Side-chain requirements of a minibinder against a DUF6924 protein

The target is a DUF6924 domain-containing protein from Actinomycetes, and the sequence used here may represent a single domain of it.

Target sequence: MNRIPSHDFPLAIRTDFSDDEAWDAFVAAMDEPDGGDDSVADVELFDDPAYRDLTSDELMQLLPEDYEDSFFVVVDGPALASPELPVLIVDLLHEPGRSFRVTAAELPEIEANLSISNMDFFDYADSVEEDGVFRGFPERGDASRALRGAGD

The binder is a helical miniprotein of 68 residues.

Starting design: PDFIELRAEIFPLRMELLEIAKKKPKNRKRIKKEMEIIKKELKEAETEEEFEDLLNYVISVLEYFESQ

Folding the sequences together gives this model.
Amino acid sequence: MNRIPSHDFPLAIRTDFSDDEAWDAFVAAMDEPDGGDDSVADVELFDDPAYRDLTSDELMQLLPEDYEDSFFVVVDGPALASPELPVLIVDLLHEPGRSFRVTAAELPEIEANLSISNMDFFDYADSVEEDGVFRGFPERGDASRALRGAGD
Amino acid sequence: PDFIELRAEIFPLRMELLEIAKKKPKNRKRIKKEMEIIKKELKEAETEEEFEDLLNYVISVLEYFESQ
Repeated sequence: MNRIPSHDFPLAIRTDFSDDEAWDAFVAAMDEPDGGDDSVADVELFDDPAYRDLTSDELMQLLPEDYEDSFFVVVDGPALASPELPVLIVDLLHEPGRSFRVTAAELPEIEANLSISNMDFFDYADSVEEDGVFRGFPERGDASRALRGAGD
Repeated sequence: PDFIELRAEIFPLRMELLEIAKKKPKNRKRIKKEMEIIKKELKEAETEEEFEDLLNYVISVLEYFESQ
């Protein structure tokens, strides 16, 4: 079983290869500016069929030994089956193996905040909707949270 | 003392640091180290002087990375 090569950015690992058009839509979503902040996700896309159908737990065992980021992303069947592209974010720091889903539209913001430790994994994982998908904080969200000291 | 107001002054500065990290990705690891310090100091600060020192520190961090 081959380990994933070392990367400078958080990995986004494809595990479903049944729908190349959905994958291309995810790739395009990662390149498009968000209307709110004009940033893109700094993720390394890993599109290798050798990792087809692996679980997040199996992928954790394949991460390079020098992997430094606090999370990684799985682009699996459920992610590619929905137009919102709800990818899996997997924690490596606070509760290793815990995960939540995030829409492709929200992923760039989450990546930036987690990558610089401005937010923690559980800030997002505790704010998912009933279906387990994070679609943004409520209107009273990030500003209200920071005023209450949520960024501690 | 009104530490809530001092915390409220620091929040937008952290958001500016996040915006710098988005625009200048080469600085993200260095910004991460500063953010961890800021979060730790926010958690541990107990006096108005400590919060004011932290506010000044965050301002200096922003000025540094804006100049990079």

The site centres on a target helix bearing E109, E111, A112, N113 and I116, and on the following loop with S117, N118 and D120. Around these lie loops carrying D37, D42, E68 and D69, and another helix with R145 and A146. The binder faces this largely acidic surface with its first and second helices. All structures and outcomes described here are model predictions, unverified by experiment.

The first trial introduces M15Q/K32L into the binder. M15, on the first helix, only grazes the target's N118, while K32, on the second, rests against I116. Predicted affinity after the pair is reduced, and the variant has no reliable placement on the target. Leucine may lack the reach and flexibility of lysine, but the two mutations cannot be judged separately.

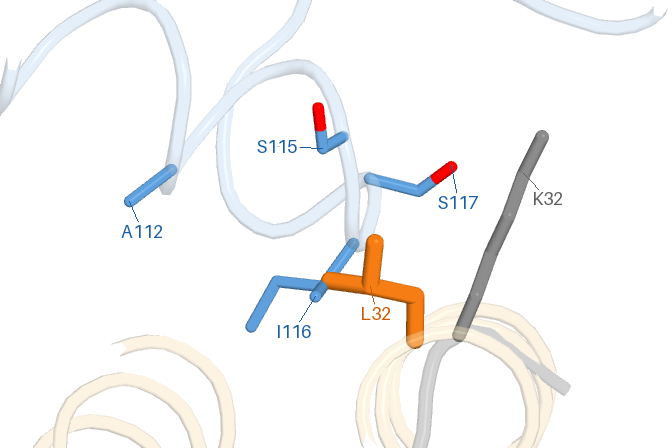
K32L near target A112, S115, I116 and S117, with the variant superimposed on the earlier pose; in close-ups the old side chain is gray, the new one orange and target residues blue. Dashes in these pictures mark polar contacts in a single prediction; a bond that most other predictions lack is treated as absent in the text.

The next trial makes M15E alone, again replacing the methionine at the edge of target N118. Its predicted effect is to strengthen binding. E15 forms a hydrogen bond with N118, so a carboxylate probably suits this amide better than a loosely placed nonpolar group does. The variant becomes the best design so far, and later trials build on it.

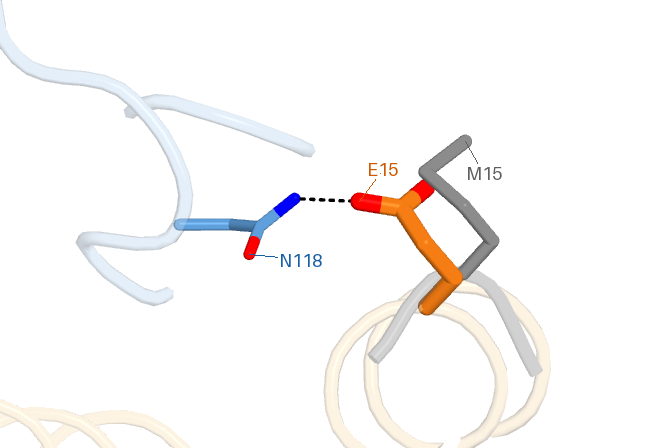
M15E beside target N118.

M35Y alters a second-helix methionine that lies against the target's I116 and N118. Should the binder carry it, affinity is expected to fall steeply. The model cannot place the variant with confidence, possibly because a rigid aromatic ring does not fit where a slender chain did.

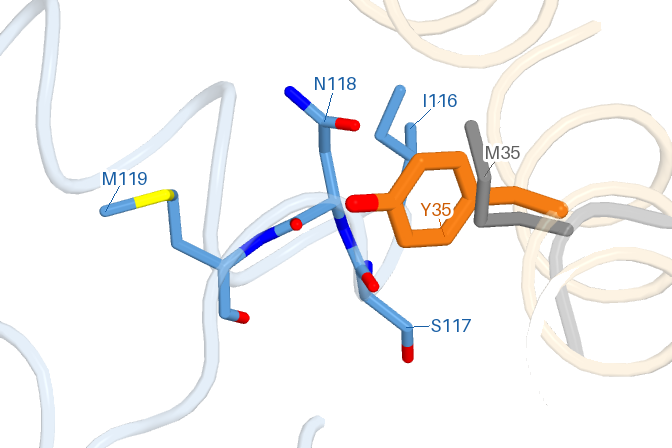
M35Y, superimposed on the earlier pose, with target I116, S117, N118 and M119.

A21F replaces a first-helix alanine whose methyl group meets target I116. Judged against the best design so far, the variant's modelled hold is far looser. No dependable arrangement of the complex emerges. The helix presumably passes so close to I116 here that there is no room for a phenyl ring.

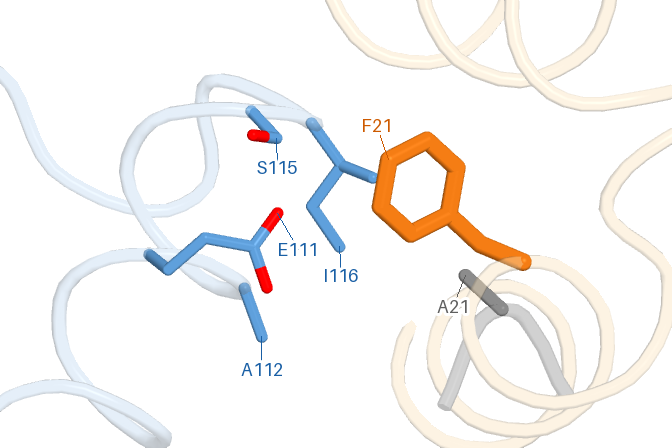
A21F with target E111, A112, S115 and I116.

R14K exchanges one basic residue for another on the first helix, where the arginine hydrogen-bonds to both the side chain and the backbone of target N118. If it is introduced, the predicted verdict is impairment. K14 keeps the side-chain bond but loses the one to the backbone. Charge alone thus seems insufficient, and the broad guanidinium group is probably needed to engage both.

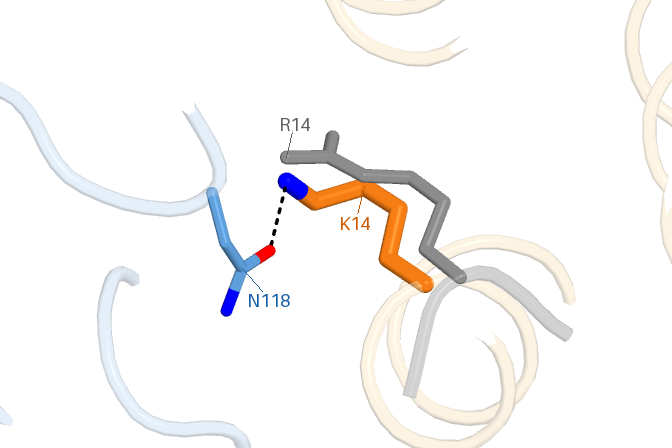
R14K beside target N118.

E36T changes a second-helix glutamate that hydrogen-bonds to target S117. With it, computed binding comes out much weaker than for the best design so far, and the binder's position becomes uncertain. Threonine may be too short to reach the serine, and its branching next to the backbone is generally unfavourable in a helix.

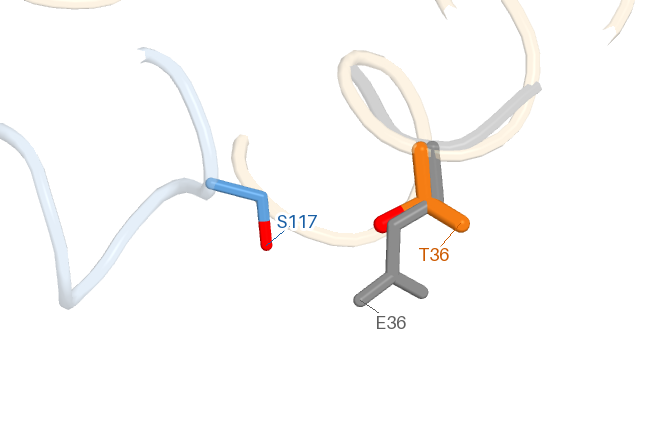
E36T, superimposed on the earlier pose, near target S117.

R14L/K22R changes two first-helix residues. R14 bonds to target N118, while K22 forms a salt bridge with E109 and leans on A112. Predicted affinity after these mutations is greatly reduced, with no convincing bound arrangement. Leucine cannot supply the side-chain hydrogen bonds of R14, which is a plausible cause, although a contribution from K22R cannot be excluded.

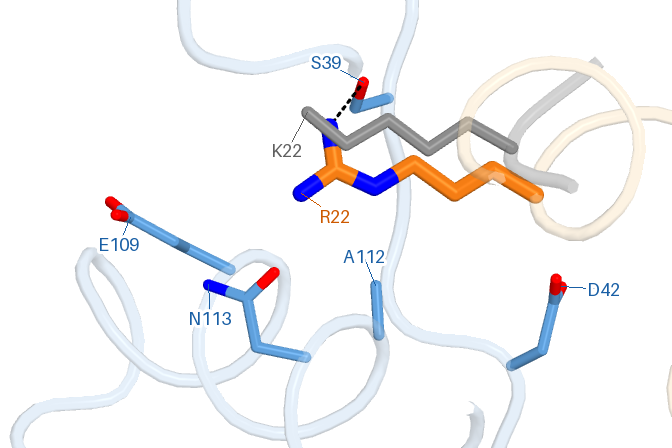
K22R with target S39, D42, E109, A112 and N113.

K39L replaces a second-helix lysine that hydrogen-bonds to the backbone of target S117 and pairs with D120. What it does in the model is weaken binding severely, leaving the binder without a well-defined position. Leucine offers neither a charge nor a side-chain donor, and this polar loop appears to require such a partner.

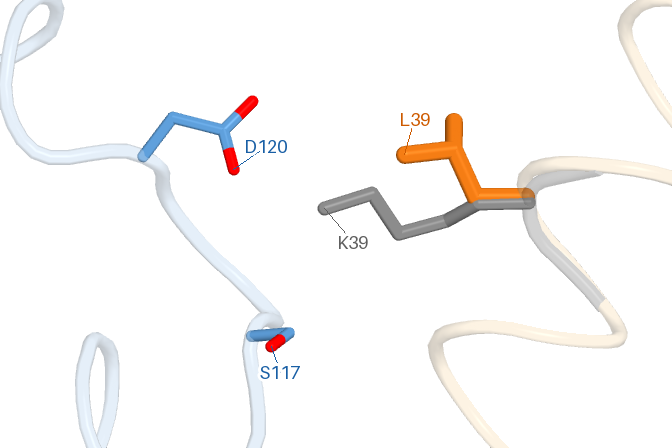
K39L, superimposed on the earlier pose, with target S117 and D120.

F11Y/Y57F adds a hydroxyl on the first helix and removes one on the third. Neither original residue touches the target consistently in the best design so far. Should the binder carry both mutations, its affinity is predicted to rise. The new residues make no persistent contact either, so the interface does not explain the gain, and neither mutation can be credited alone. Both are carried forward with M15E.

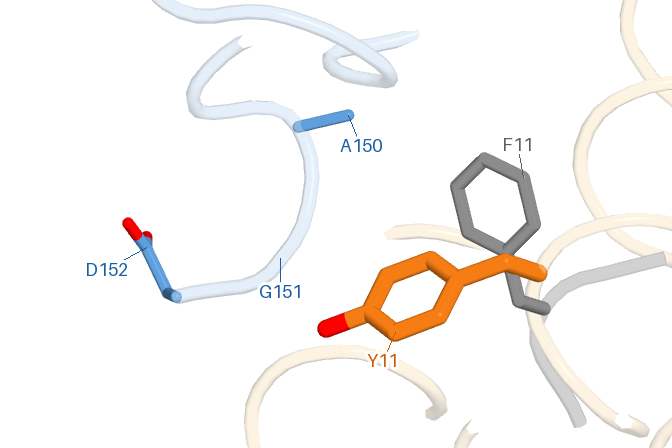
F11Y near target A150, G151 and D152.

L18V shortens a first-helix leucine that sits on the target's A112, N113 and I116. Against the best design so far, the variant's predicted grip is looser. V18 still meets N113 and I116 and now touches N118, but it loses A112, and the binder's M35 loses a contact with S117. Valine probably covers this stretch of helix less completely.

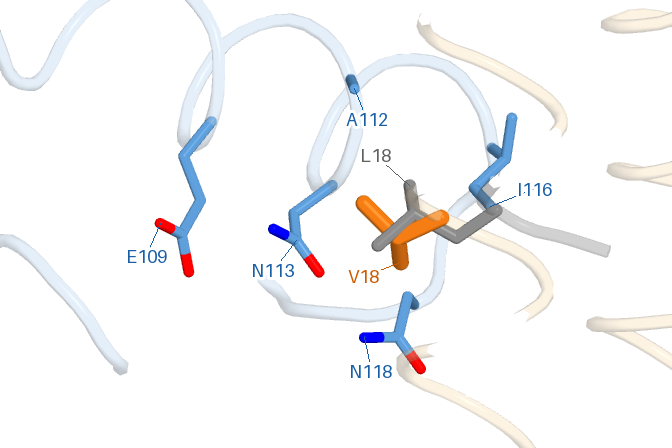
L18V with target E109, A112, N113, I116 and N118.

R28K changes a second-helix arginine that forms salt bridges with target D42 and E111 and presses against D42, A112 and I116. If it is introduced, the computed verdict is a large improvement. K28 retains the salt bridges and the contact with I116. The binder's K29 switches its salt bridge from E68 to D69, and K39 gains a hydrogen bond to S117 as E36 loses its own, so that E36 bond seems dispensable here. The slimmer lysine may let the helix settle more favourably while still satisfying both acids. R28K joins the best design so far.

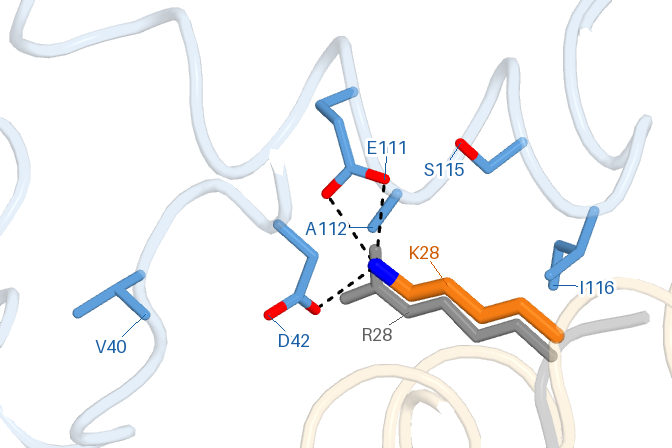
R28K with target V40, D42, E111, A112, S115 and I116.

M35L returns to the methionine lying against target I116 and N118. With it, predicted binding comes out far weaker than for the best design so far, and no trustworthy pose is found. Leucine is hydrophobic and similar in size, so this result and that of M35Y together suggest a need for methionine's flexible, unbranched shape.

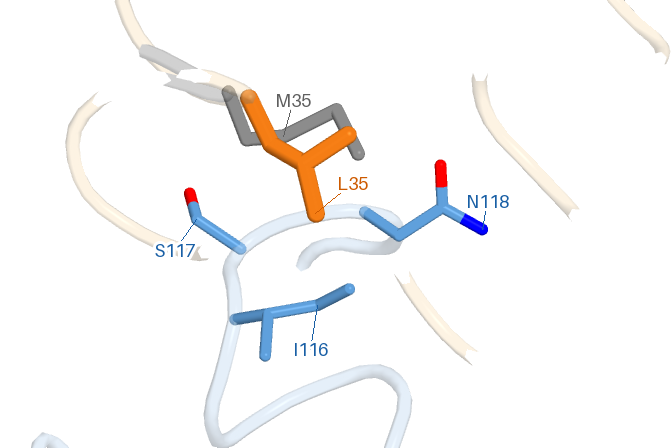
M35L, superimposed on the earlier pose, with target I116, S117 and N118.

K43A truncates a second-helix lysine that just brushes the target's G151 and D152. Modelled affinity after the mutation is essentially unchanged. A43 has no lasting contact, and the binder also loses a salt bridge between E15 and R145 and the hydrogen bond from K39 to the S117 side chain. These interactions, like K43 itself, appear to contribute little. The mutation is not kept.

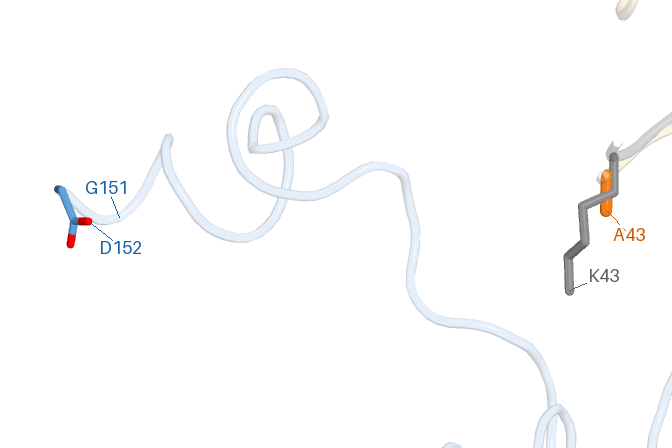
K43A near target G151 and D152.

A8W puts a large ring at a first-helix position with no regular target contact. Its predicted effect is to leave binding much as it is. W8 likewise fails to engage the target. The E36 bond to S117 returns, while the same E15 and K39 interactions lapse. The added bulk probably lies outside the interface, and alanine is retained.

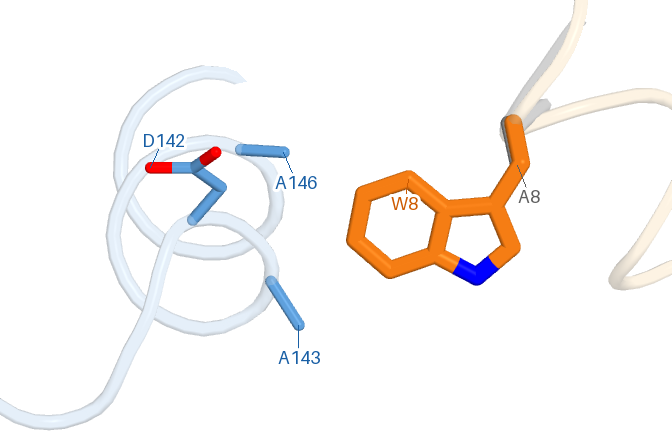
A8W near target D142, A143 and A146.

Y11F reverses one earlier mutation, at a tyrosine that now skims target A146. Should the binder carry it, affinity is expected to hold about steady. F11 makes no consistent contact. The hydroxyl therefore seems unimportant in this background, which hints at Y57F as the source of the earlier gain without establishing it. Y11 stays.

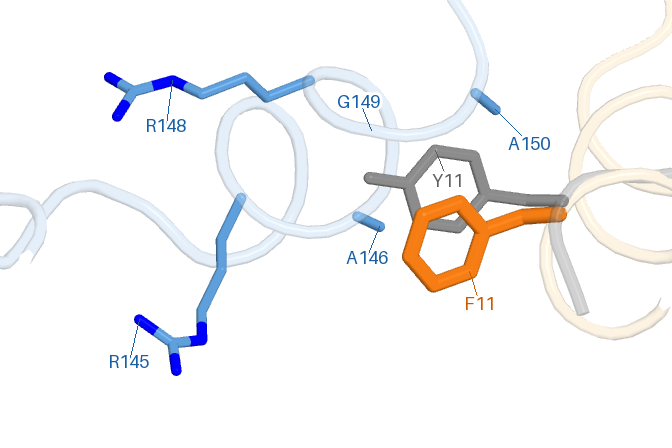
Y11F near target R145, A146, R148, G149 and A150.

P25D replaces a proline at the start of the second helix that nestles against target F9 and D42. Judged against the best design so far, the variant's computed hold is much looser. D25 loses that packing and brings its negative charge close to D42. The binder's K28 gains contact with A112, K29 shifts its salt bridge from D69 back to E68, and K39 loses its bond to the S117 side chain. Repulsion and the loss of a nonpolar contact probably both contribute.

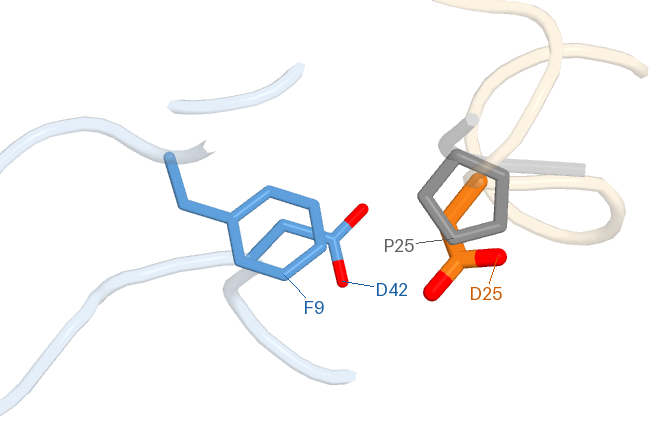
P25D with target F9 and D42.

I31V trims a second-helix isoleucine in contact with target I116. If it is introduced, the predicted verdict is no appreciable change. V31 still reaches I116, although the salt bridge from binder E15 to R145 disappears. A slightly smaller hydrophobic residue seems adequate here, but offers no advantage and is not adopted.

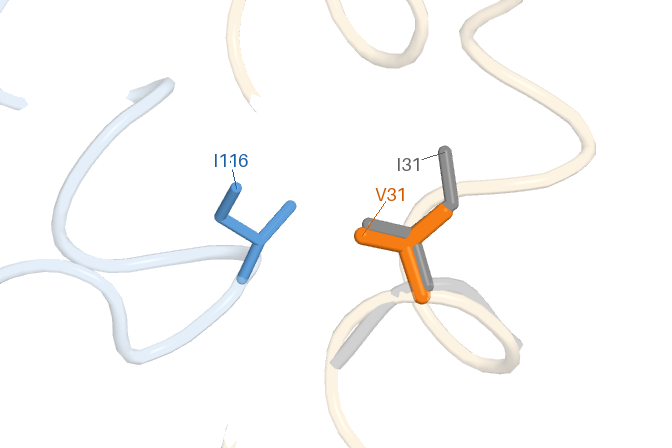
I31V beside target I116.

R14Y revisits the arginine that bonds to the side chain and backbone of target N118 and now also pairs with D152. With it, modelled binding comes out far weaker than for the best design so far, and the binder cannot be positioned reliably. Tyrosine, like lysine and leucine, presumably cannot reproduce the hydrogen-bonding geometry of arginine, and it also gives up the charge.

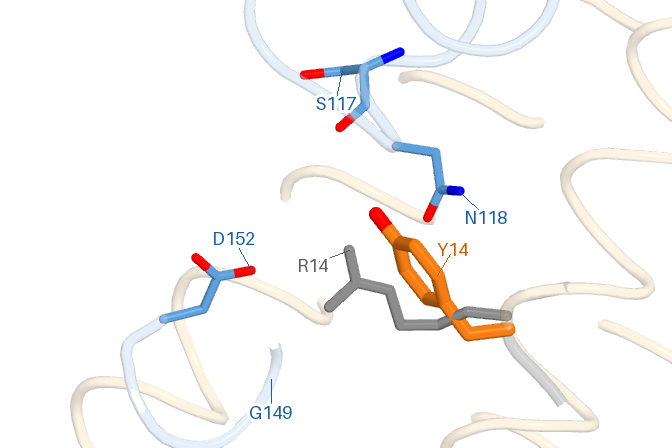
R14Y, superimposed on the earlier pose, with target S117, N118, G149 and D152.

L17Y enlarges a first-helix leucine that makes only glancing contact with target I116. Predicted affinity after the mutation is sharply reduced. Y17 touches I116 just as lightly, and the salt bridge from binder E15 to R145 is lost. Because that bridge also vanishes in neutral variants, the contacts do not account for the decline.

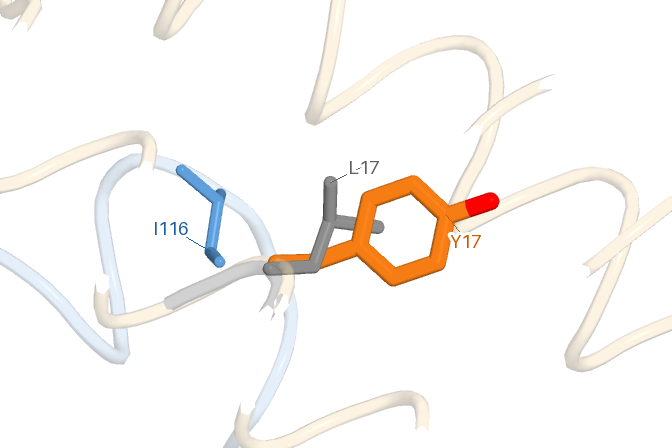
L17Y near target I116.

The best design overall carries F11Y/M15E/R28K/Y57F. It is predicted to bind far better than the starting design, and its interface is modelled with confidence.

Final design: PDFIELRAEIYPLREELLEIAKKKPKNKKRIKKEMEIIKKELKEAETEEEFEDLLNFVISVLEYFESQ

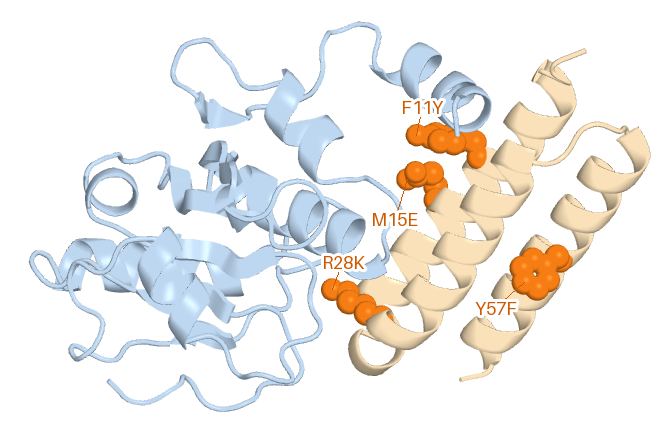
The final complex, with the target pale blue, the binder pale orange and side chains that differ from the start as orange spheres.

The predictions favour a binder that encloses the target's I116 in closely fitted nonpolar side chains: leucine at 18, a small alanine at 21, isoleucine or valine at 31 and methionine at 35, supported by the aliphatic stems of K28 and K32. The adjoining target loop calls for polar partners, with arginine at 14 and glutamate at 15 for N118, and lysine at 39 for S117 and D120. Glutamate is also preferred to threonine at 36. The surrounding acids are met by the binder's lysines, K22 for D37 and E109, K29 for D69, and K28, clearly preferred to arginine, for D42 and E111. Proline at 25 suits target F9 and D42, whereas binder positions 8, 11 and 43 appear tolerant.

The same predictions argue against aromatic rings at binder positions 14, 17, 21 and 35, a shorter side chain at 18, a negative charge beside target D42, and nonpolar replacements for the residues that bond to the loop. Even conservative exchanges matter at 14, 28 and 35, where the modelled preference appears to depend on shape as well as chemistry.